Side-chain replacements in a minibinder for a Spirochaetales BFN domain-containing protein

The target is a BFN domain-containing protein from Spirochaetales: MMKQHKQAHIIAILYDETQDRPFVLLQVDEISSYISIPIDAFEASSLIMTSESLVTPHPMIHDALAQFLNKHAFKARYVELWGSPLSGYFGCFRYRRLFFQYHLALGPADCLILALRLHLPIYIDISMVSTAQKSIPLHLSNDSGNVQILYLDAHQQFQTFF

The starting binder is: SEEEERELEELFADPEFGKVLFGFFLLVHRLKNSNLSKEEKRAEFERFFRKHGLLDDNDPATRFFKKLSELFVSNPDEFVRFWKGR

Here is the predicted structure of the unmutated complex.
Amino acid sequence: MMKQHKQAHIIAILYDETQDRPFVLLQVDEISSYISIPIDAFEASSLIMTSESLVTPHPMIHDALAQFLNKHAFKARYVELWGSPLSGYFGCFRYRRLFFQYHLALGPADCLILALRLHLPIYIDISMVSTAQKSIPLHLSNDSGNVQILYLDAHQQFQTFF
Amino acid sequence: SEEEERELEELFADPEFGKVLFGFFLLVHRLKNSNLSKEEKRAEFERFFRKHGLLDDNDPATRFFKKLSELFVSNPDEFVRFWKGR
């Protein structure tokens, strides 16, 4: 199963002003290719707040899940993503306790938020890797000025975002 | 205050607030990396308020964004402390 996946990491939020649509940008490890996954603005806000380790006045569901796992001695392992622009994107969170393995189906944004919050590897299915592009999709519109890039500090380059 | 905390919790639970919040984060990031004066930054925030209909000070979202935008411009260290919980 794992041999049919590539690891990726979150590098940015893209915003296409023409479509009023944010995307999360993943970089596929080892092959220097990129995948953009459409998300909604609320999910984008959540990714930004998680990436910057911001304190929210109301706990996100991802915080509640993390607390539940810890309280019951579960260990988070990784998240998996698959799909395509045509089929849509899907996700799965994998965790364990003792000798037992478990999974939870989640939307791709929730998987990515959880991976950021718990510092989990992100694996993408090989068929999704085949959709990857060699360059960041700054040409989502007729004008490159219509796409904004907010680099997330998963590599601690952007810790002064605020 | 306990009332202010509850108001904030209700705001952050609203998906429509989350959409405006994303726009706010984009603007803050752009202004932080800019050479604009304080007055120019305030003008940018006023355009943001008009764009998102943040015009009624009886609206909790309007009060929130107006308070945070002024904090960003006038006291950036306190702006960061608000978000970091310090």

All structures and binding changes here are computed predictions, not measurements.

The starting binder serves as the reference until a round improves on it. What does L21→V do in helix 2, where the leucine rests against target M49? Predicted binding is much weaker. Valine touches target S45 instead, and binder W83 and K84 lose their hydrogen bonds to the target backbone, suggesting that the shorter side chain unsettles the wider fit.

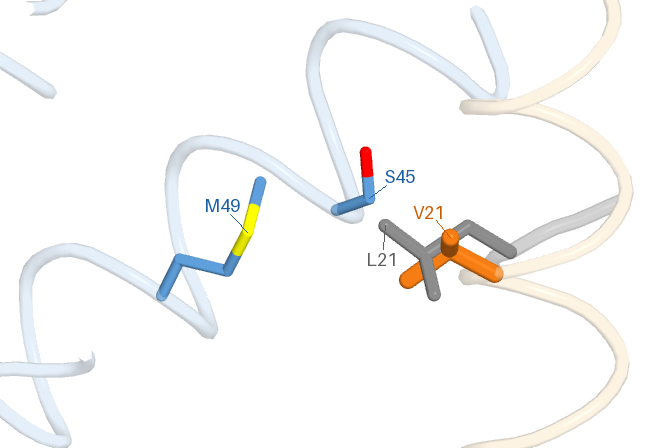
L21→V beside target S45 and M49, with the old side chain gray, the new one orange and target residues blue. Each close-up shows one of several predicted models, with close polar atoms joined by dashes; some don't hold up in repeat predictions, and the text doesn't count them.

How do E9→K, L26→E and F79→Q fare together, given that E9 touches target P57 and H58, L26 meets target Y15, and F79 grazes target F162? The set is predicted to be strongly deleterious. No reliable binding arrangement emerges. Making two nonpolar residues polar may hurt, but no single replacement can be blamed.

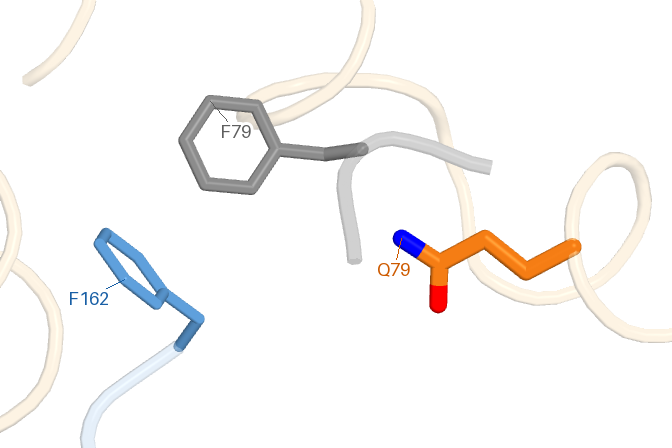
F79→Q near target F162, with the variant overlaid on the reference pose.

What happens with F25→K, where the helix 2 ring lies against target S45, I48, M49 and F161? The variant is far inferior by the score, and its placement becomes uncertain. This largely nonpolar patch probably offers little compensation for burying a charge.

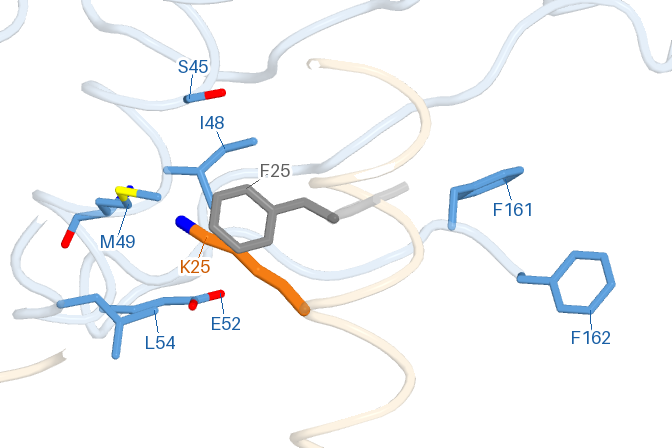
F25→K among target I48, M49, L54 and F161.

In helix 5, K84 hydrogen-bonds to the backbone of target E52 and leans on L54. What follows from K84→Y? Predicted binding is much weaker, with no dependable pose. A rigid, neutral ring may be a poor substitute for a flexible, positive side chain beside a glutamate.

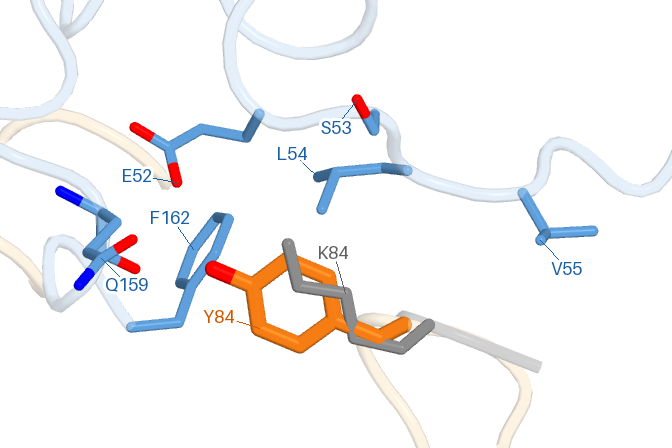
K84→Y near target E52 and L54, overlaid on the reference pose.

Binder P15 brushes target F42, L21 contacts target M49, and L26 contacts target Y15. What is the effect of combining P15→G, L21→I and L26→K? The round is predicted to be highly deleterious, and the model cannot place the binder confidently. Helix flexibility, altered branching or the new charge could each contribute.

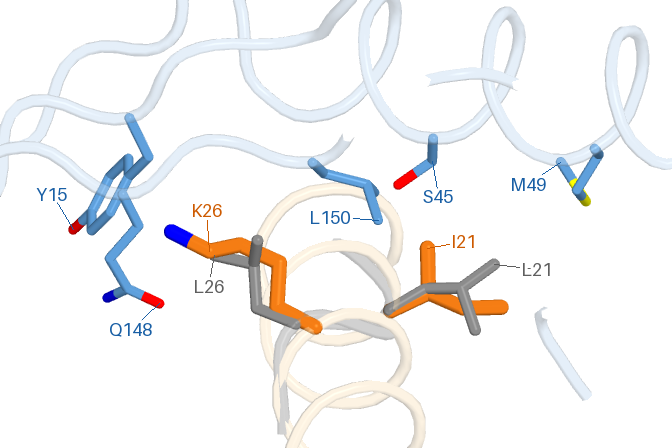
L21→I and L26→K near target M49 and Y15, overlaid on the reference pose.

What does H29→E do in helix 2, where the histidine touches target L150? Predicted binding is weaker. Glutamate contacts target T160 instead, while helix 5 loses its contact with F162 and two hydrogen bonds to the target backbone. A negative charge may be unwelcome in these mostly nonpolar surroundings.

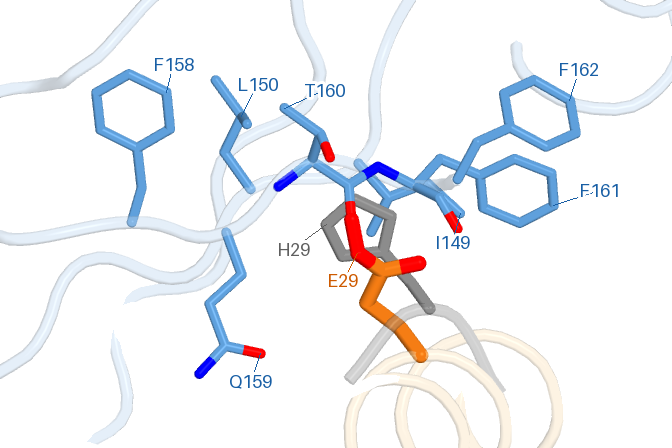
H29→E near target L150, T160 and F161.

Binder W83 rests on target L54 and forms a backbone-to-backbone hydrogen bond with V55. How does W83→Y compare? It is far inferior by the score and yields no trustworthy pose. Tyrosine has the same backbone groups, so the larger indole ring may be what holds them in position.

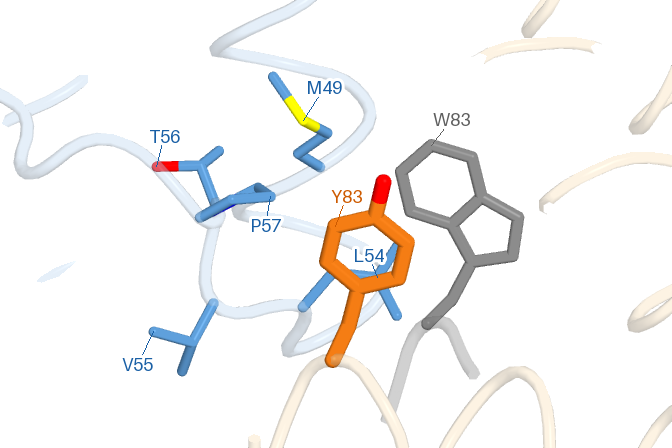
W83→Y beside target L54 and V55.

What comes of G18→M in helix 2, where glycine offers only a backbone hydrogen bond to target S45? Predicted binding is stronger, and the variant becomes the reference. Methionine keeps that bond and reaches target F42, although binder L21 loses contact with M49. The side chain probably fills vacant space, and methionine also suits a helix better than glycine does.

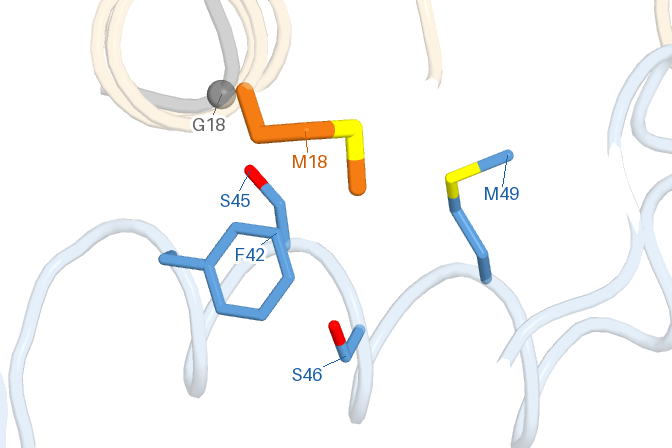
G18→M near target F42, S45 and M49.

Binder F22 nestles among target I13, Y15, P22, A41, A44 and I48, with a backbone hydrogen bond to S45. What does F22→W bring? The replacement is predicted to be strongly deleterious. Tryptophan keeps all the same partners, so the contacts do not explain the loss, though the pocket may be too tight.

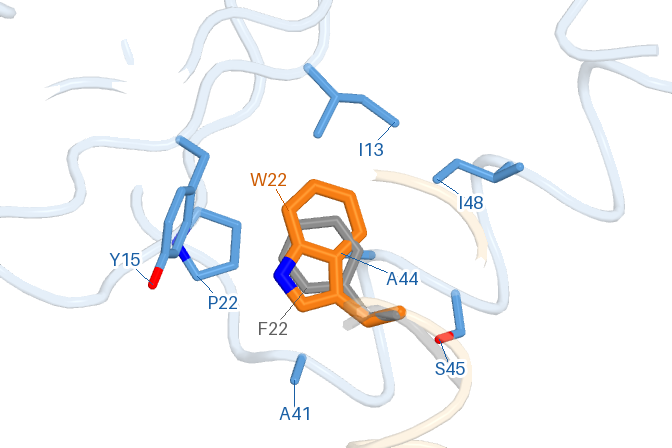
F22→W among target I13, Y15, P22, A41, A44 and I48.

How does F12→Q fare in helix 1, where the ring touches target M49 and P57? It is inferior by the score. Glutamine retains M49, but both it and binder L8 lose P57, and W83 and K84 lose their bonds to the target backbone. A flat, nonpolar face probably suits the proline better.

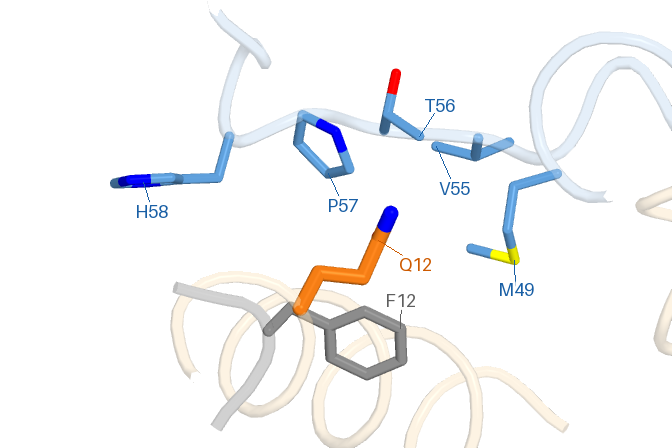
F12→Q near target M49 and P57.

In the current reference, binder H29 touches target F161. What happens with H29→N? The replacement is predicted to be beneficial and is carried forward. Asparagine contacts both L150 and F161, although binder K84 loses a salt bridge to target E52 and K32 loses contact with F162. A compact, neutral side chain may fit here more easily than histidine or glutamate.

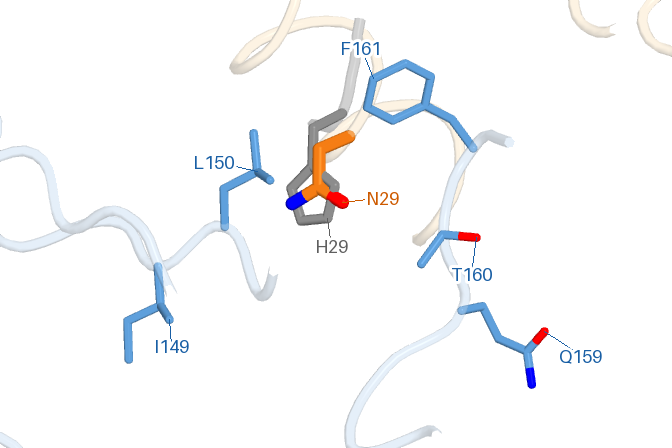
H29→N near target L150 and F161.

What do P15→R, L68→Q and K84→R achieve together? Binder P15 only skims target F42, L68 in helix 4 has no lasting target contact, and K84 touches target L54 and bonds to the E52 backbone. Predicted binding is stronger, so all three join the reference. R15 forms a salt bridge with target D40 and lies against F42, while R84 keeps the lysine's contacts and adds a salt bridge to E52. Q68 stays off the interface, and binder M18 gains M49. The charge pairs are a plausible cause, but no replacement is tested alone.

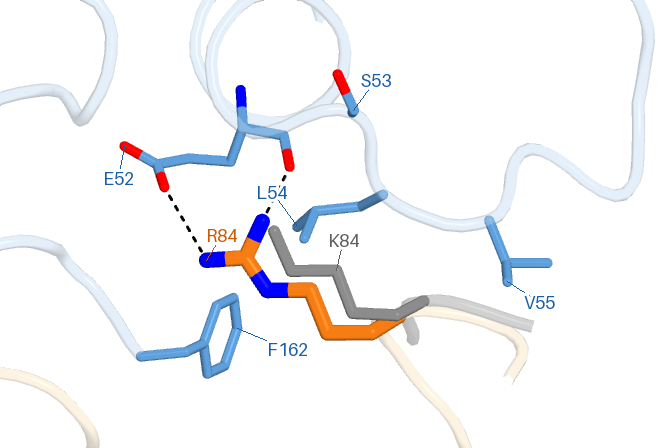
K84→R beside target E52 and L54.

Binder F25 now spans target I48, M49, L54, F161 and F162. What is the result of F25→L? Predicted binding is much weaker. Leucine keeps only I48 and F161, suggesting that nonpolar character is insufficient without the ring's breadth.

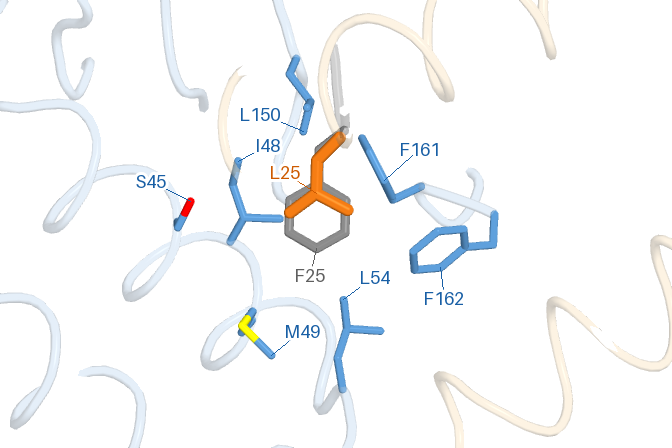
F25→L among target I48, M49, L54, F161 and F162.

How do F12→V, F25→Y and N33→G fare, with F12 on target M49 and P57, F25 on that same broad patch, and N33 lacking a steady partner? The combination is far inferior by the score. V12 merely grazes target M49 and T56, while Y25 gains T160 but loses M49, L54 and F162. Poorer packing at either site could be responsible, as could glycine loosening the helix.

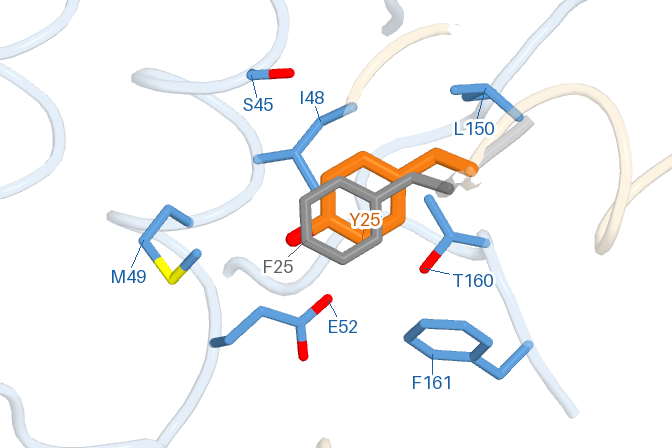
F25→Y near target I48, M49, T160 and F161.

Binder M18 touches target F42 and M49 and bonds through its backbone to S45. What does M18→F do? It is predicted to be deleterious. The ring keeps these partners and also presses on S45, but binder A13 loses target H58 and K19 loses F42. Its stiff bulk may displace neighbors that methionine accommodates.

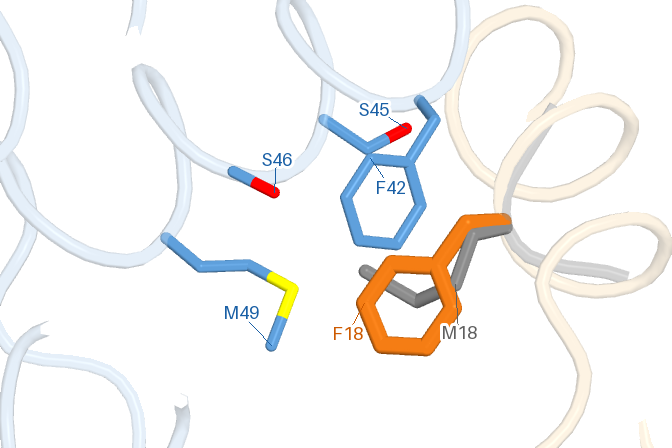
M18→F near target F42, S45 and M49.

What about F12→R, at the ring lying on target M49 and P57? Predicted binding is much weaker. Arginine finds no stable partner, and binder D14 and F17 take over target H58 and P57 from A13 and L8. As with glutamine, losing the nonpolar ring appears to dislodge helix 1.

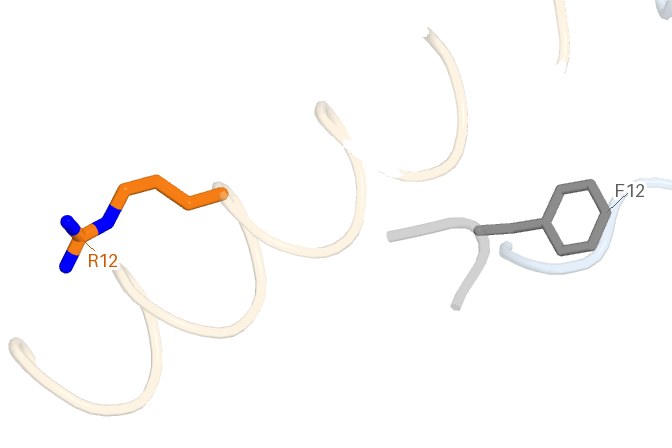
F12→R with the reference binder overlaid on the new pose, and no target residue close enough to draw.

In helix 2, K32 hydrogen-bonds to the backbone of target T160 and F161. How does K32→A compare? It is far inferior by the score. Alanine makes no steady contact, and binder F79 shifts from target F162 to F161. The lysine probably pins the target's C-terminal tail in place.

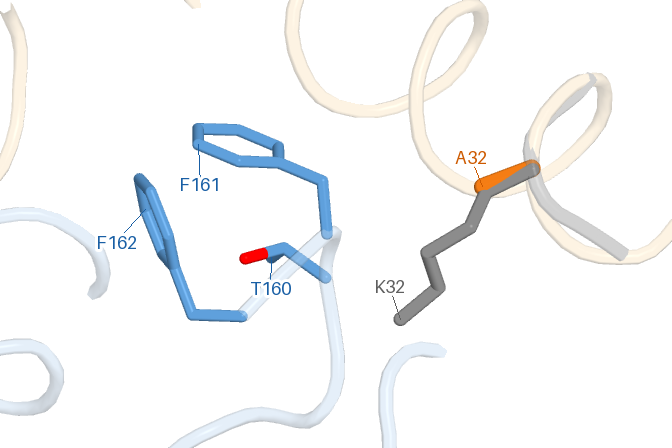
K32→A near target T160, F161 and F162.

What follows from N29→K, D77→E and R84→K? Binder N29 touches target L150 and F161, D77 has no regular partner, and R84 engages target E52 and L54. The round is predicted to be strongly deleterious. All three positions keep their contact patterns, and only binder M18's contact with M49 disappears. The contacts leave so large a loss unexplained, and the replacements cannot be separated.

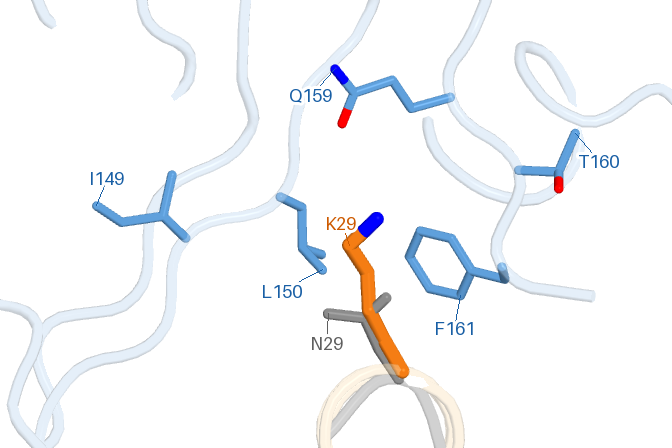
N29→K near target L150 and F161.

The best design overall carries P15→R, G18→M, H29→N, L68→Q and K84→R. Its modelled interface is confident, and its predicted binding is much stronger than the starting binder's.

Its sequence is: SEEEERELEELFADREFMKVLFGFFLLVNRLKNSNLSKEEKRAEFERFFRKHGLLDDNDPATRFFKKQSELFVSNPDEFVRFWRGR

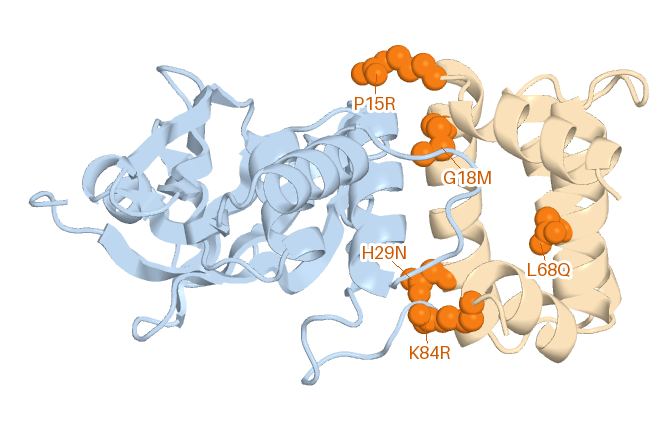
The final complex, with the target pale blue, the binder pale orange and the replaced side chains as orange spheres.

The predictions favor a binder built around three phenylalanines: F12 on target M49 and P57, F22 in the pocket around target Y15 and I48, and F25 reaching from target M49 to F162. Alongside them, they favor flexible methionine at binder position 18, leucine at 21, a small neutral amide at 29 and tryptophan at 83. At the edges, they favor long, positive side chains, with K32 holding the target's tail and, on evidence from combined replacements only, R15 and R84 pairing with target D40 and E52. They disfavor polar or charged residues at binder positions 12 and 25, smaller side chains at 21, 25, 32 and 83, a larger ring at 22, glutamate at 29, and swapping M18 or the positive residue at 84 for an aromatic.